User: Which surface of the target does this binder cover? The target is a Lactobacillus transcriptional regulator, possibly a single domain of it, and the binder is an 85-residue miniprotein.

Target: MSKIQEFIRDDIRKNPELKEQYEQVNLNLDASILVREMREDLGMTQKEFAKFVGKPQSTIGRIEAGSMNVSIGLINEIANAAHREVKLVLV

Starting binder: STPLEKRKAARAEKRLAELLEFVQKEGVTDEQLEDKALEALHALREAGTPAAVKKQREIVAELLALERGIPIEEVKANIAKIIQQ

Predicted starting complex, target first:
Amino acid sequence: MSKIQEFIRDDIRKNPELKEQYEQVNLNLDASILVREMREDLGMTQKEFAKFVGKPQSTIGRIEAGSMNVSIGLINEIANAAHREVKLVLV
Amino acid sequence: STPLEKRKAARAEKRLAELLEFVQKEGVTDEQLEDKALEALHALREAGTPAAVKKQREIVAELLALERGIPIEEVKANIAKIIQQ
């Protein structure tokens, strides 16, 4: 277990309601990485990618920085513009 | 706020300043960055103010990003932005 994972585990043990908050952080990071990977697979800068998918550059920047909760609709629009399909799975 | 709360807030600010200086360095390994950021994270946890909690969560996200393979120089830049707001 990594040191950051131990830090998170300790927080949750002391304060169980933090589990959902850390899960949200992980979900925002998942979205950030997906958008970055789609953009990098196309060989584009954030500015170029924003124009390509029809979104403000600031929106792409905030998603890739992990600073917003990305709606399912927004992820789907970006993915479709990048010729990808979205599937949702529960684990 | 109490004198204890003020001391905890001051420690958190000191650790954040040290982390900010640290992320300016070249040649830092992933492990070194994680260790330095964790010093700040522990101080932020102890301070527990709304501002400290917000920075704690944002820095945690950057360390998770580092673990997931986001380039260290991007993680360092993001941490600097978080500290400076």

Advisor: It covers a mostly helical face, where the target's Ile4, Phe7, Ile8 and Tyr22 form a hydrophobic patch flanked by charged Lys3, Asp11, Asp30 and Arg36. Every structure and effect described here is computed rather than measured. Each step makes replacements in the parent, the best binder so far.

User: Classify p.Ala65Asp as affinity-enhancing, affinity-reducing or neutral.

Advisor: Affinity-reducing, by prediction, so the parent stays. Both alanine and aspartate at this helix 3 position only graze the target's Leu29. Binder Gln56 loses a hydrogen bond to target Tyr22 while other residues gain packing, so the contacts offer no clear cause.

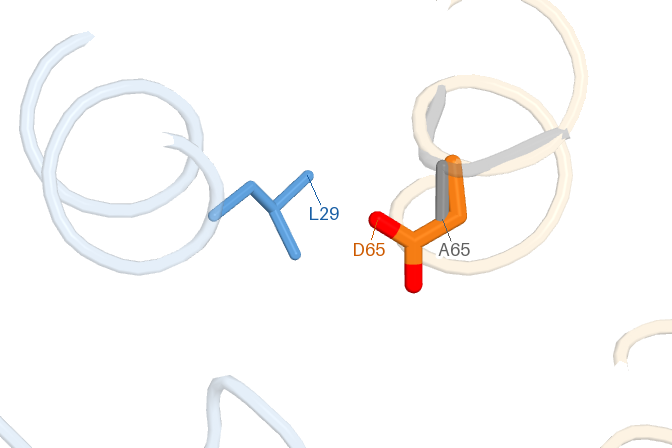
Replacement p.Ala65Asp beside target Leu29, with the old side chain gray, the new one orange and the target blue. The close-ups each come from a single predicted structure, whose polar contacts are dashed; the text goes by what most predictions agree on, which may be fewer bonds.

User: Are p.Leu64His and p.Ile70Trp likely to make the binder stickier?

Advisor: No, likely far less sticky, and neither is kept. Binder His64 trades target Ile4 for Leu29, putting a polar ring against hydrophobic residues. The binder's loop residue Trp70 gains packing and backbone hydrogen bonds, but its Glu74 loses a salt bridge to target Arg36. Either replacement could be responsible.

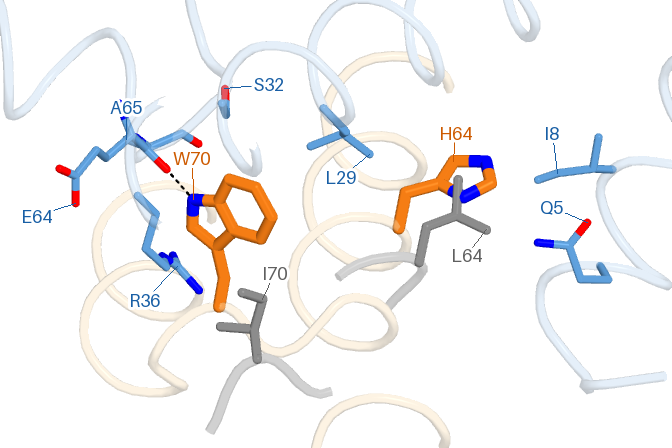
Replacements p.Leu64His and p.Ile70Trp with target Ile8, Leu29 and Arg36.

User: Is binding lower or higher after p.Ala65Ile with p.Glu67Val?

Advisor: Much lower, as modelled, so both are dropped. In binder helix 3, Ile65 rests against target Leu29, while Val67 cannot make the glutamate's hydrogen bonds to target Ser2 and Gln5. This step alone cannot separate their effects.

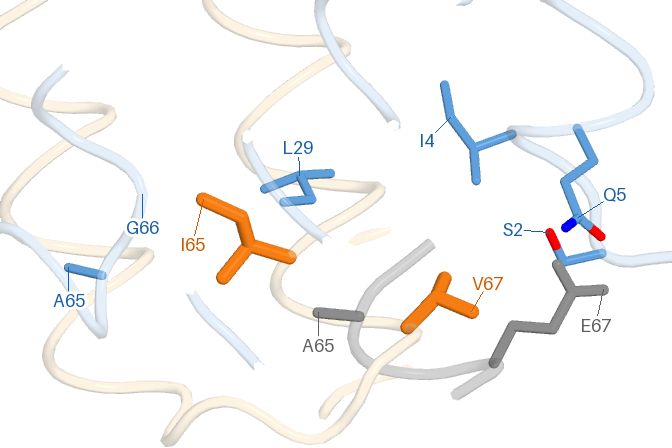
Replacements p.Ala65Ile and p.Glu67Val with target Ser2, Gln5 and Leu29.

User: What's the predicted effect of p.Gly48Gln with p.Leu63Met?

Advisor: Neutral. Binder loop position 48 makes no lasting target contact either way, and methionine at 63 covers target Ile4 as leucine does, one hydrophobic chain standing in for another. The parent stays.

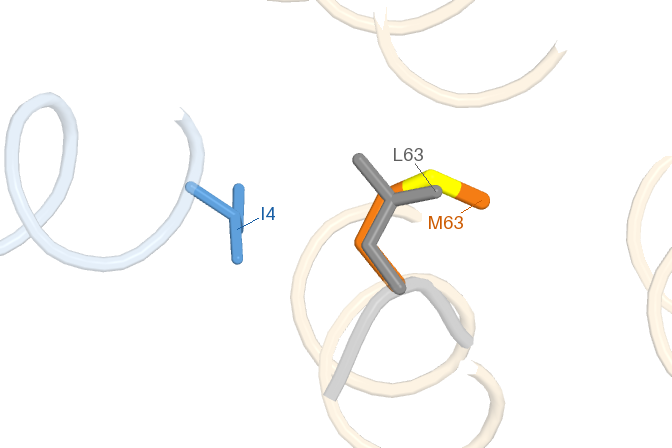
Replacement p.Leu63Met beside target Ile4.

User: Say what p.Gln56Met does to the interaction.

Advisor: Nothing notable; the modelled interaction holds, and glutamine stays. Methionine in helix 3 keeps the contact with target Phe7 but gives up hydrogen bonds to Asp11 and Tyr22, which suggests those bonds are dispensable here.

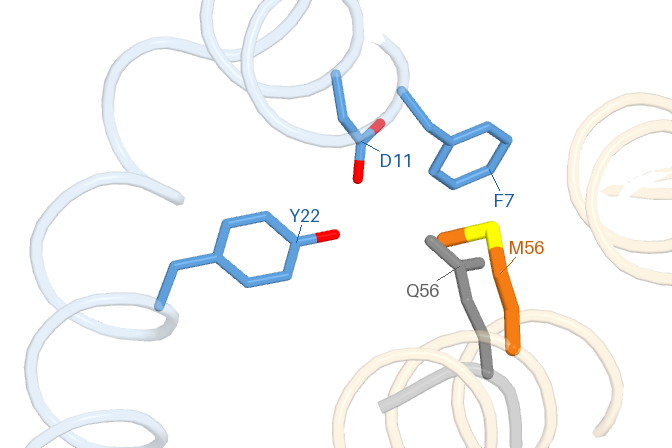
Replacement p.Gln56Met with target Phe7, Asp11 and Tyr22.

User: Characterise the effect of p.Glu67Val alone.

Advisor: Neutral: predicted binding is essentially unaltered, and the parent stays. The hydrogen bonds to target Ser2 and Gln5 disappear, with some contacts shifting elsewhere. The earlier large loss therefore seems to come from p.Ala65Ile or from the combination.

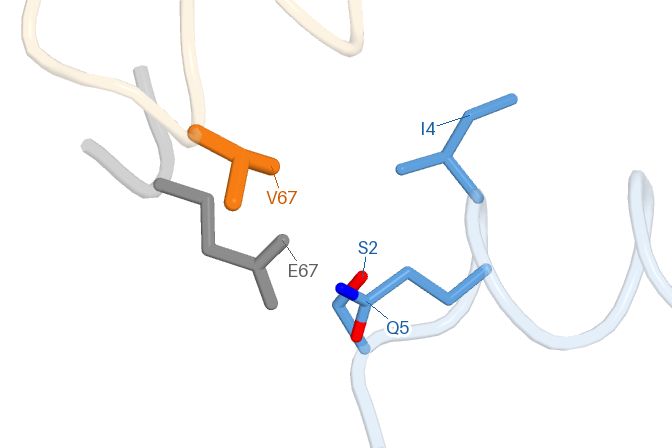
Replacement p.Glu67Val with target Ser2, Ile4 and Gln5.

User: How would you classify p.Lys8Arg with p.Arg57Asp?

Advisor: Neutral for predicted affinity, so neither is kept. Binder position 8, in helix 1, has no stable target contact. In helix 3, Asp57 hydrogen-bonds to target Gln21 as arginine does, though without the packing. A positive charge appears unnecessary there.

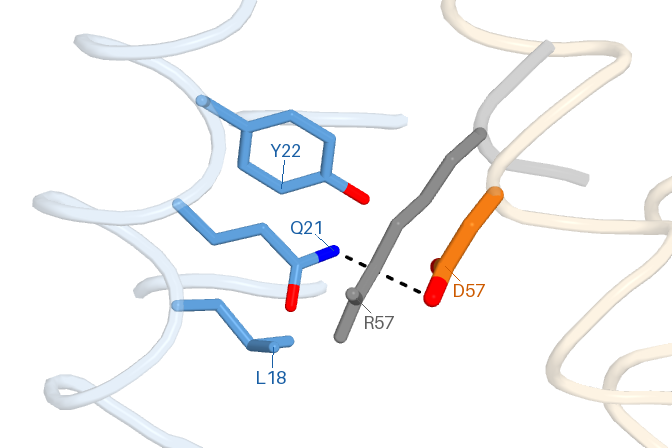
Replacement p.Arg57Asp with target Leu18, Gln21 and Tyr22.

User: Are p.Arg45Gln and p.Arg57Tyr likely to make the binder stickier?

Advisor: Yes, likely stickier, and this becomes the parent. In binder helix 2, Arg45 forms a salt bridge with target Asp11 but sits near the like-charged Lys14. Glutamine hydrogen-bonds to Asp11 and still touches Phe7, plausibly without that repulsion. Binder Tyr57 exchanges a hydrogen bond to target Gln21 for packing across both Gln21 and Tyr22. The credit belongs to the pair.

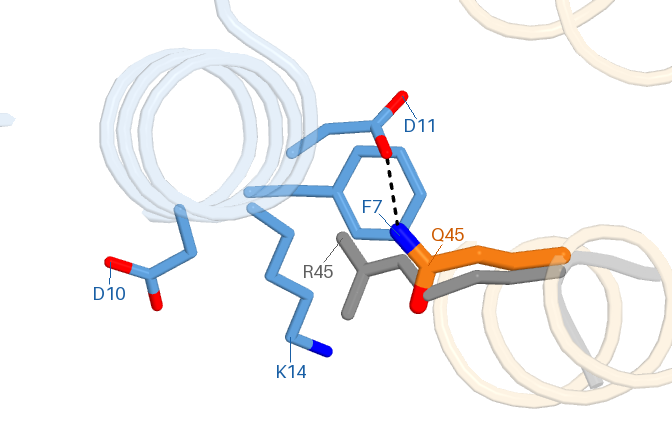
Replacement p.Arg45Gln with target Phe7, Asp11 and Lys14.

User: Is binding lower or higher after p.Leu38Ile?

Advisor: Neither; it is predicted to be essentially the same, so leucine stays. From helix 2, leucine touches target Lys3 and Phe7, whereas isoleucine reaches only Lys3. Other binder residues around that ring may make up the difference.

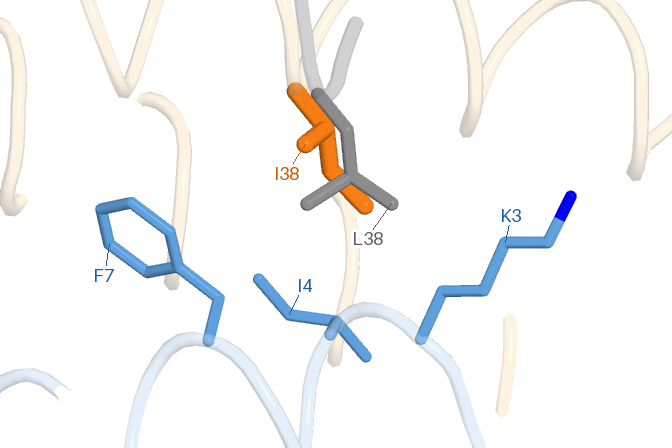
Replacement p.Leu38Ile with target Lys3, Ile4 and Phe7.

User: What's the expected effect of p.Ala61Lys?

Advisor: Positive. Alanine in helix 3 hardly reaches target Val25 and Leu29. Lysine lies against both and hydrogen-bonds to the backbone of target Ala65. Its long hydrocarbon stem and polar tip seem to suit a hydrophobic surface with a backbone carbonyl beyond it. Lys61 joins the parent.

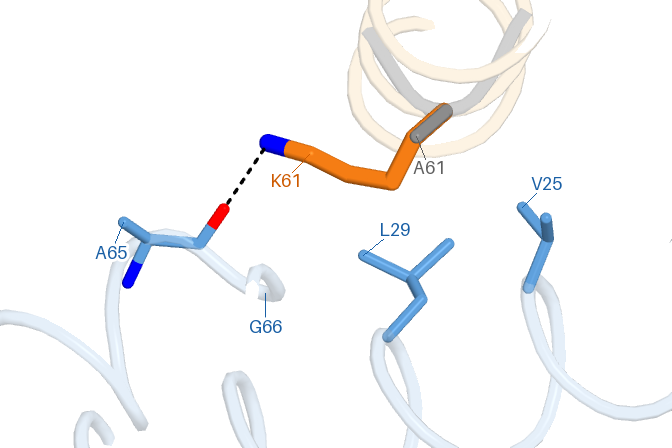
Replacement p.Ala61Lys with target Val25, Leu29 and Ala65.

User: Say what p.Leu41Ile and p.Leu64Phe do to the interaction.

Advisor: They loosen it, by prediction, and are dropped. Binder Ile41 still meets target Phe7, and Phe64 extends beyond target Ile4 and Ile8 to Val25 and Asn26. However, binder Gln56, Val60 and Ile70 lose contacts with target Asp11, Phe7 and Arg36, respectively. The larger ring may displace its neighbours, though its effect is not isolated.

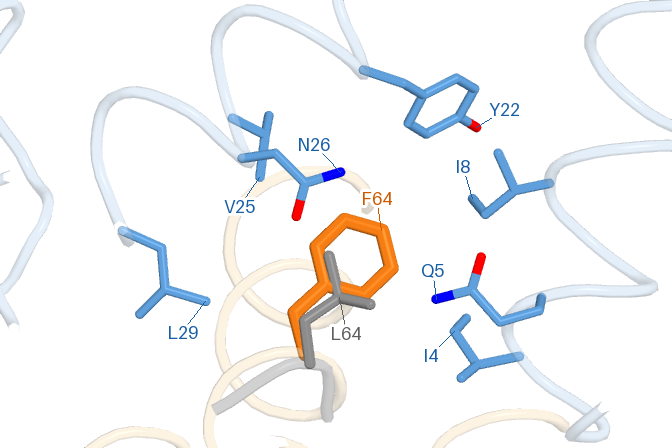
Replacement p.Leu64Phe with target Ile4, Ile8, Val25 and Asn26.

User: Characterise the effect of p.Arg68Asn.

Advisor: Unfavourable: predicted binding suffers greatly, so arginine stays. From helix 3, it forms a salt bridge with target Asp30 and leans on Ile33. The shorter, uncharged asparagine only brushes target Leu29 and Ile33, suggesting that this site needs reach, positive charge or both.

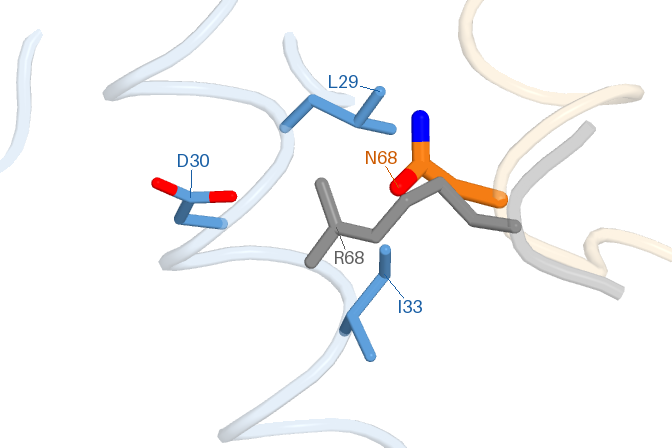
Replacement p.Arg68Asn with target Leu29, Asp30 and Ile33.

User: Classify the variant carrying p.Lys61Gly and p.Glu74Arg.

Advisor: Strongly affinity-reducing, as computed; the parent stays. Glycine gives up the lysine's packing and its hydrogen bond to target Ala65, and may also destabilise the helix. In binder helix 4, Arg74 loses the salt bridge to target Arg36, whose charge it now shares. Both plausibly contribute.

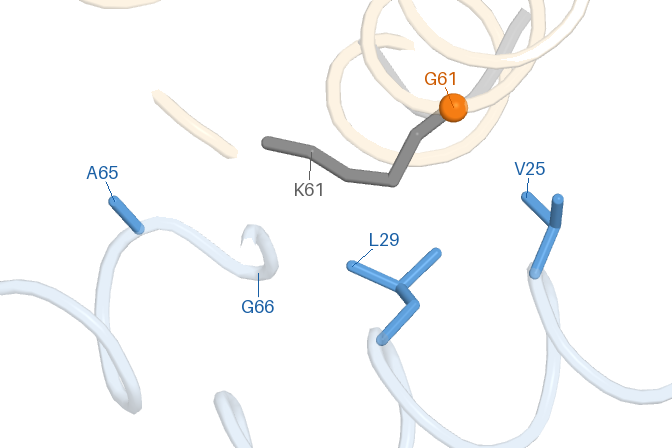
Replacement p.Lys61Gly with target Val25, Leu29 and Ala65.

User: Is the binder likely to be stickier with p.Leu41Phe and p.Ala65Gln?

Advisor: No, likely unchanged, and neither is kept. Binder Phe41 maintains contact with target Phe7, while Gln65 meets target Leu29 and hydrogen-bonds to Ser32 and the Glu64 backbone. Binder Glu34 and Gln56 lose hydrogen bonds, perhaps cancelling those gains.

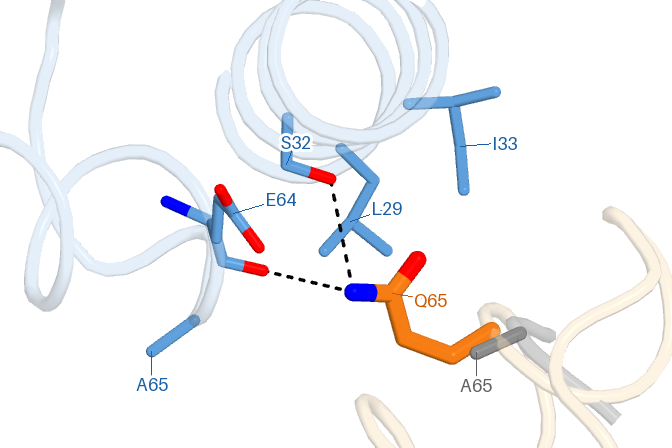
Replacement p.Ala65Gln with target Leu29, Ser32 and Glu64.

User: Is binding lower or higher after p.Leu41Glu with p.Glu67Leu?

Advisor: Far lower, by prediction, so both are dropped. The binder cannot be placed reliably, leaving its new contacts unknown. Leucine cannot supply the hydrogen bonds to target Ser2 and Gln5, but valine is tolerated there. That casts suspicion, without proof, on putting charged Glu41 where the binder meets target Phe7.

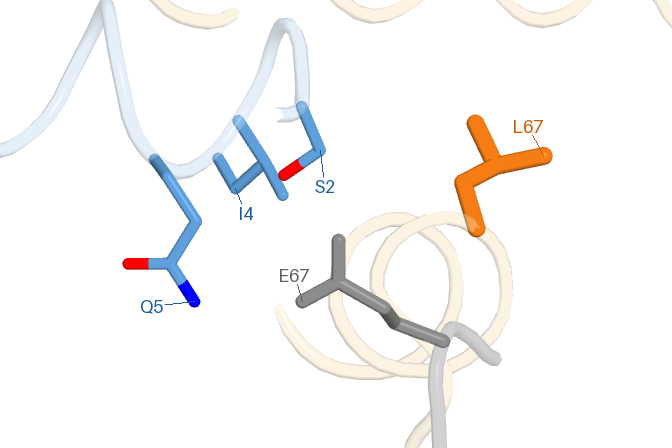
Replacement p.Glu67Leu laid onto the parent's pose, with target Ser2, Ile4 and Gln5.

User: What's the predicted effect of p.Glu67His?

Advisor: Negative. Histidine loses the hydrogen bonds to target Ser2 and Gln5, but so does the tolerated valine. The difference may be that binder Leu64 also comes away from target Ile4 here. Glutamate stays.

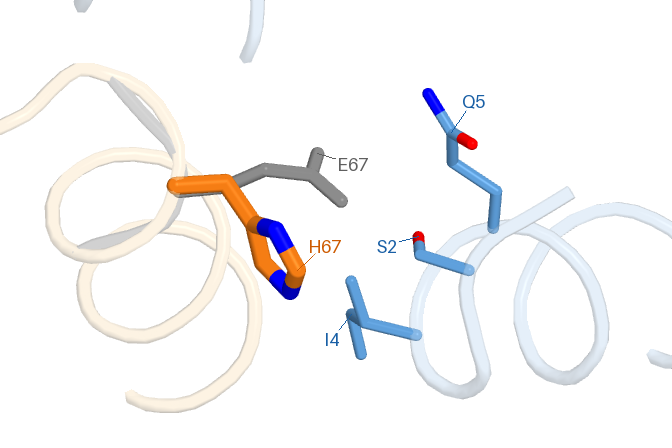
Replacement p.Glu67His with target Ser2, Ile4 and Gln5.

User: Say what p.Tyr57Leu and p.Leu63Tyr do to the interaction.

Advisor: They tighten the modelled interaction, and both enter the parent. Binder Leu57 keeps target Gln21 and Tyr22 and adds Val25, while Tyr63 takes over the contact with target Ile4. Binder Gln45 and Gln56 gain packing, although some contacts with target Lys3, Ile4 and Ile8 disappear. A better hydrophobic fit is plausible, but neither replacement is tested alone.

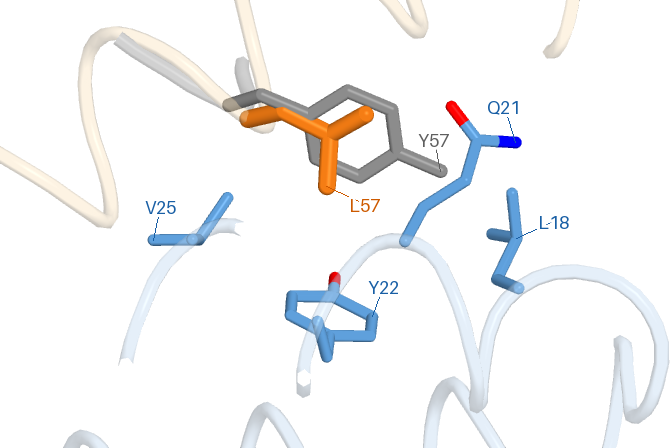
Replacement p.Tyr57Leu with target Gln21, Tyr22 and Val25.

User: Characterise the effect of p.Gln45Tyr with p.Glu74Asp.

Advisor: Unfavourable: expected binding suffers badly, so the parent stays. Binder Tyr45 touches target Phe7 and Asp11 but lacks glutamine's hydrogen bond to Asp11. Binder Asp74 keeps its charge yet loses the salt bridge to target Arg36, probably because it is shorter. Binder Leu57 also leaves target Val25. Either replacement may drive the loss.

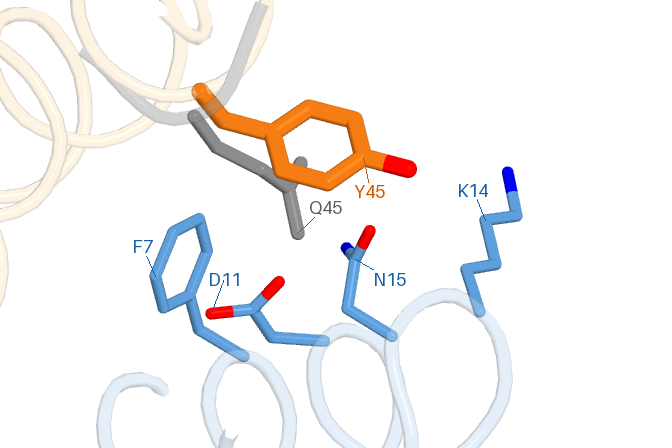
Replacement p.Gln45Tyr with target Phe7, Asp11 and Lys14.

User: Which design is best overall?

Advisor: The one carrying p.Arg45Gln, p.Arg57Leu, p.Ala61Lys and p.Leu63Tyr relative to the start. Its predicted binding is far better than the starting binder's, and its interface is modelled with confidence.

Final binder: STPLEKRKAARAEKRLAELLEFVQKEGVTDEQLEDKALEALHALQEAGTPAAVKKQLEIVKEYLALERGIPIEEVKANIAKIIQQ

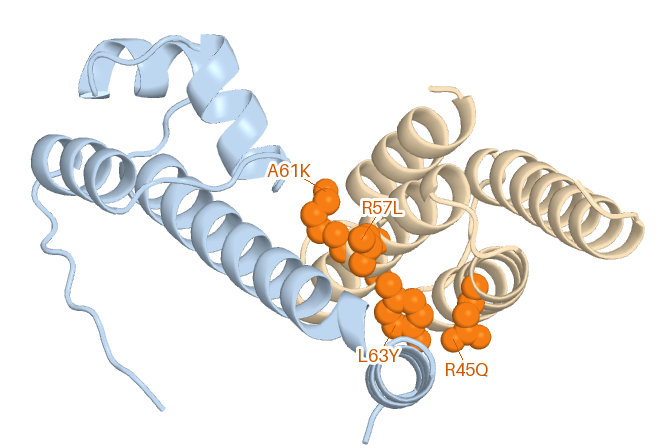
The whole final complex, with the target pale blue, the binder pale orange and side chains that differ from the start as orange spheres.

User: What does this target want from a binder?

Advisor: The predictions favour hydrophobic cover for the target's Ile4, Phe7, Ile8 and Tyr22, supplied by binder Leu38, Leu41, Val60, Tyr63 and Leu64. Beyond that patch, they favour long charged side chains: binder Lys61 crossing target Val25 to the Ala65 backbone, binder Arg68 pairing with target Asp30, and binder Glu74 pairing with target Arg36. Single replacements support Lys61 and Arg68. Support for Glu74, for a neutral hydrogen-bonding glutamine at 45, and for leucine at 57 with tyrosine at 63 comes only from paired replacements.

In the binder, the predictions argue against a short neutral residue at 68, aspartate at 65 and histidine at 67. Less certainly, they disfavour glutamate at 41, tyrosine at 45, glycine at 61, rings at 64, isoleucine at 65, tryptophan at 70, and shortening or reversing the charge at 74. Extra contacts alone do not ensure better predicted binding, so a new side chain is best judged together with what its neighbours lose.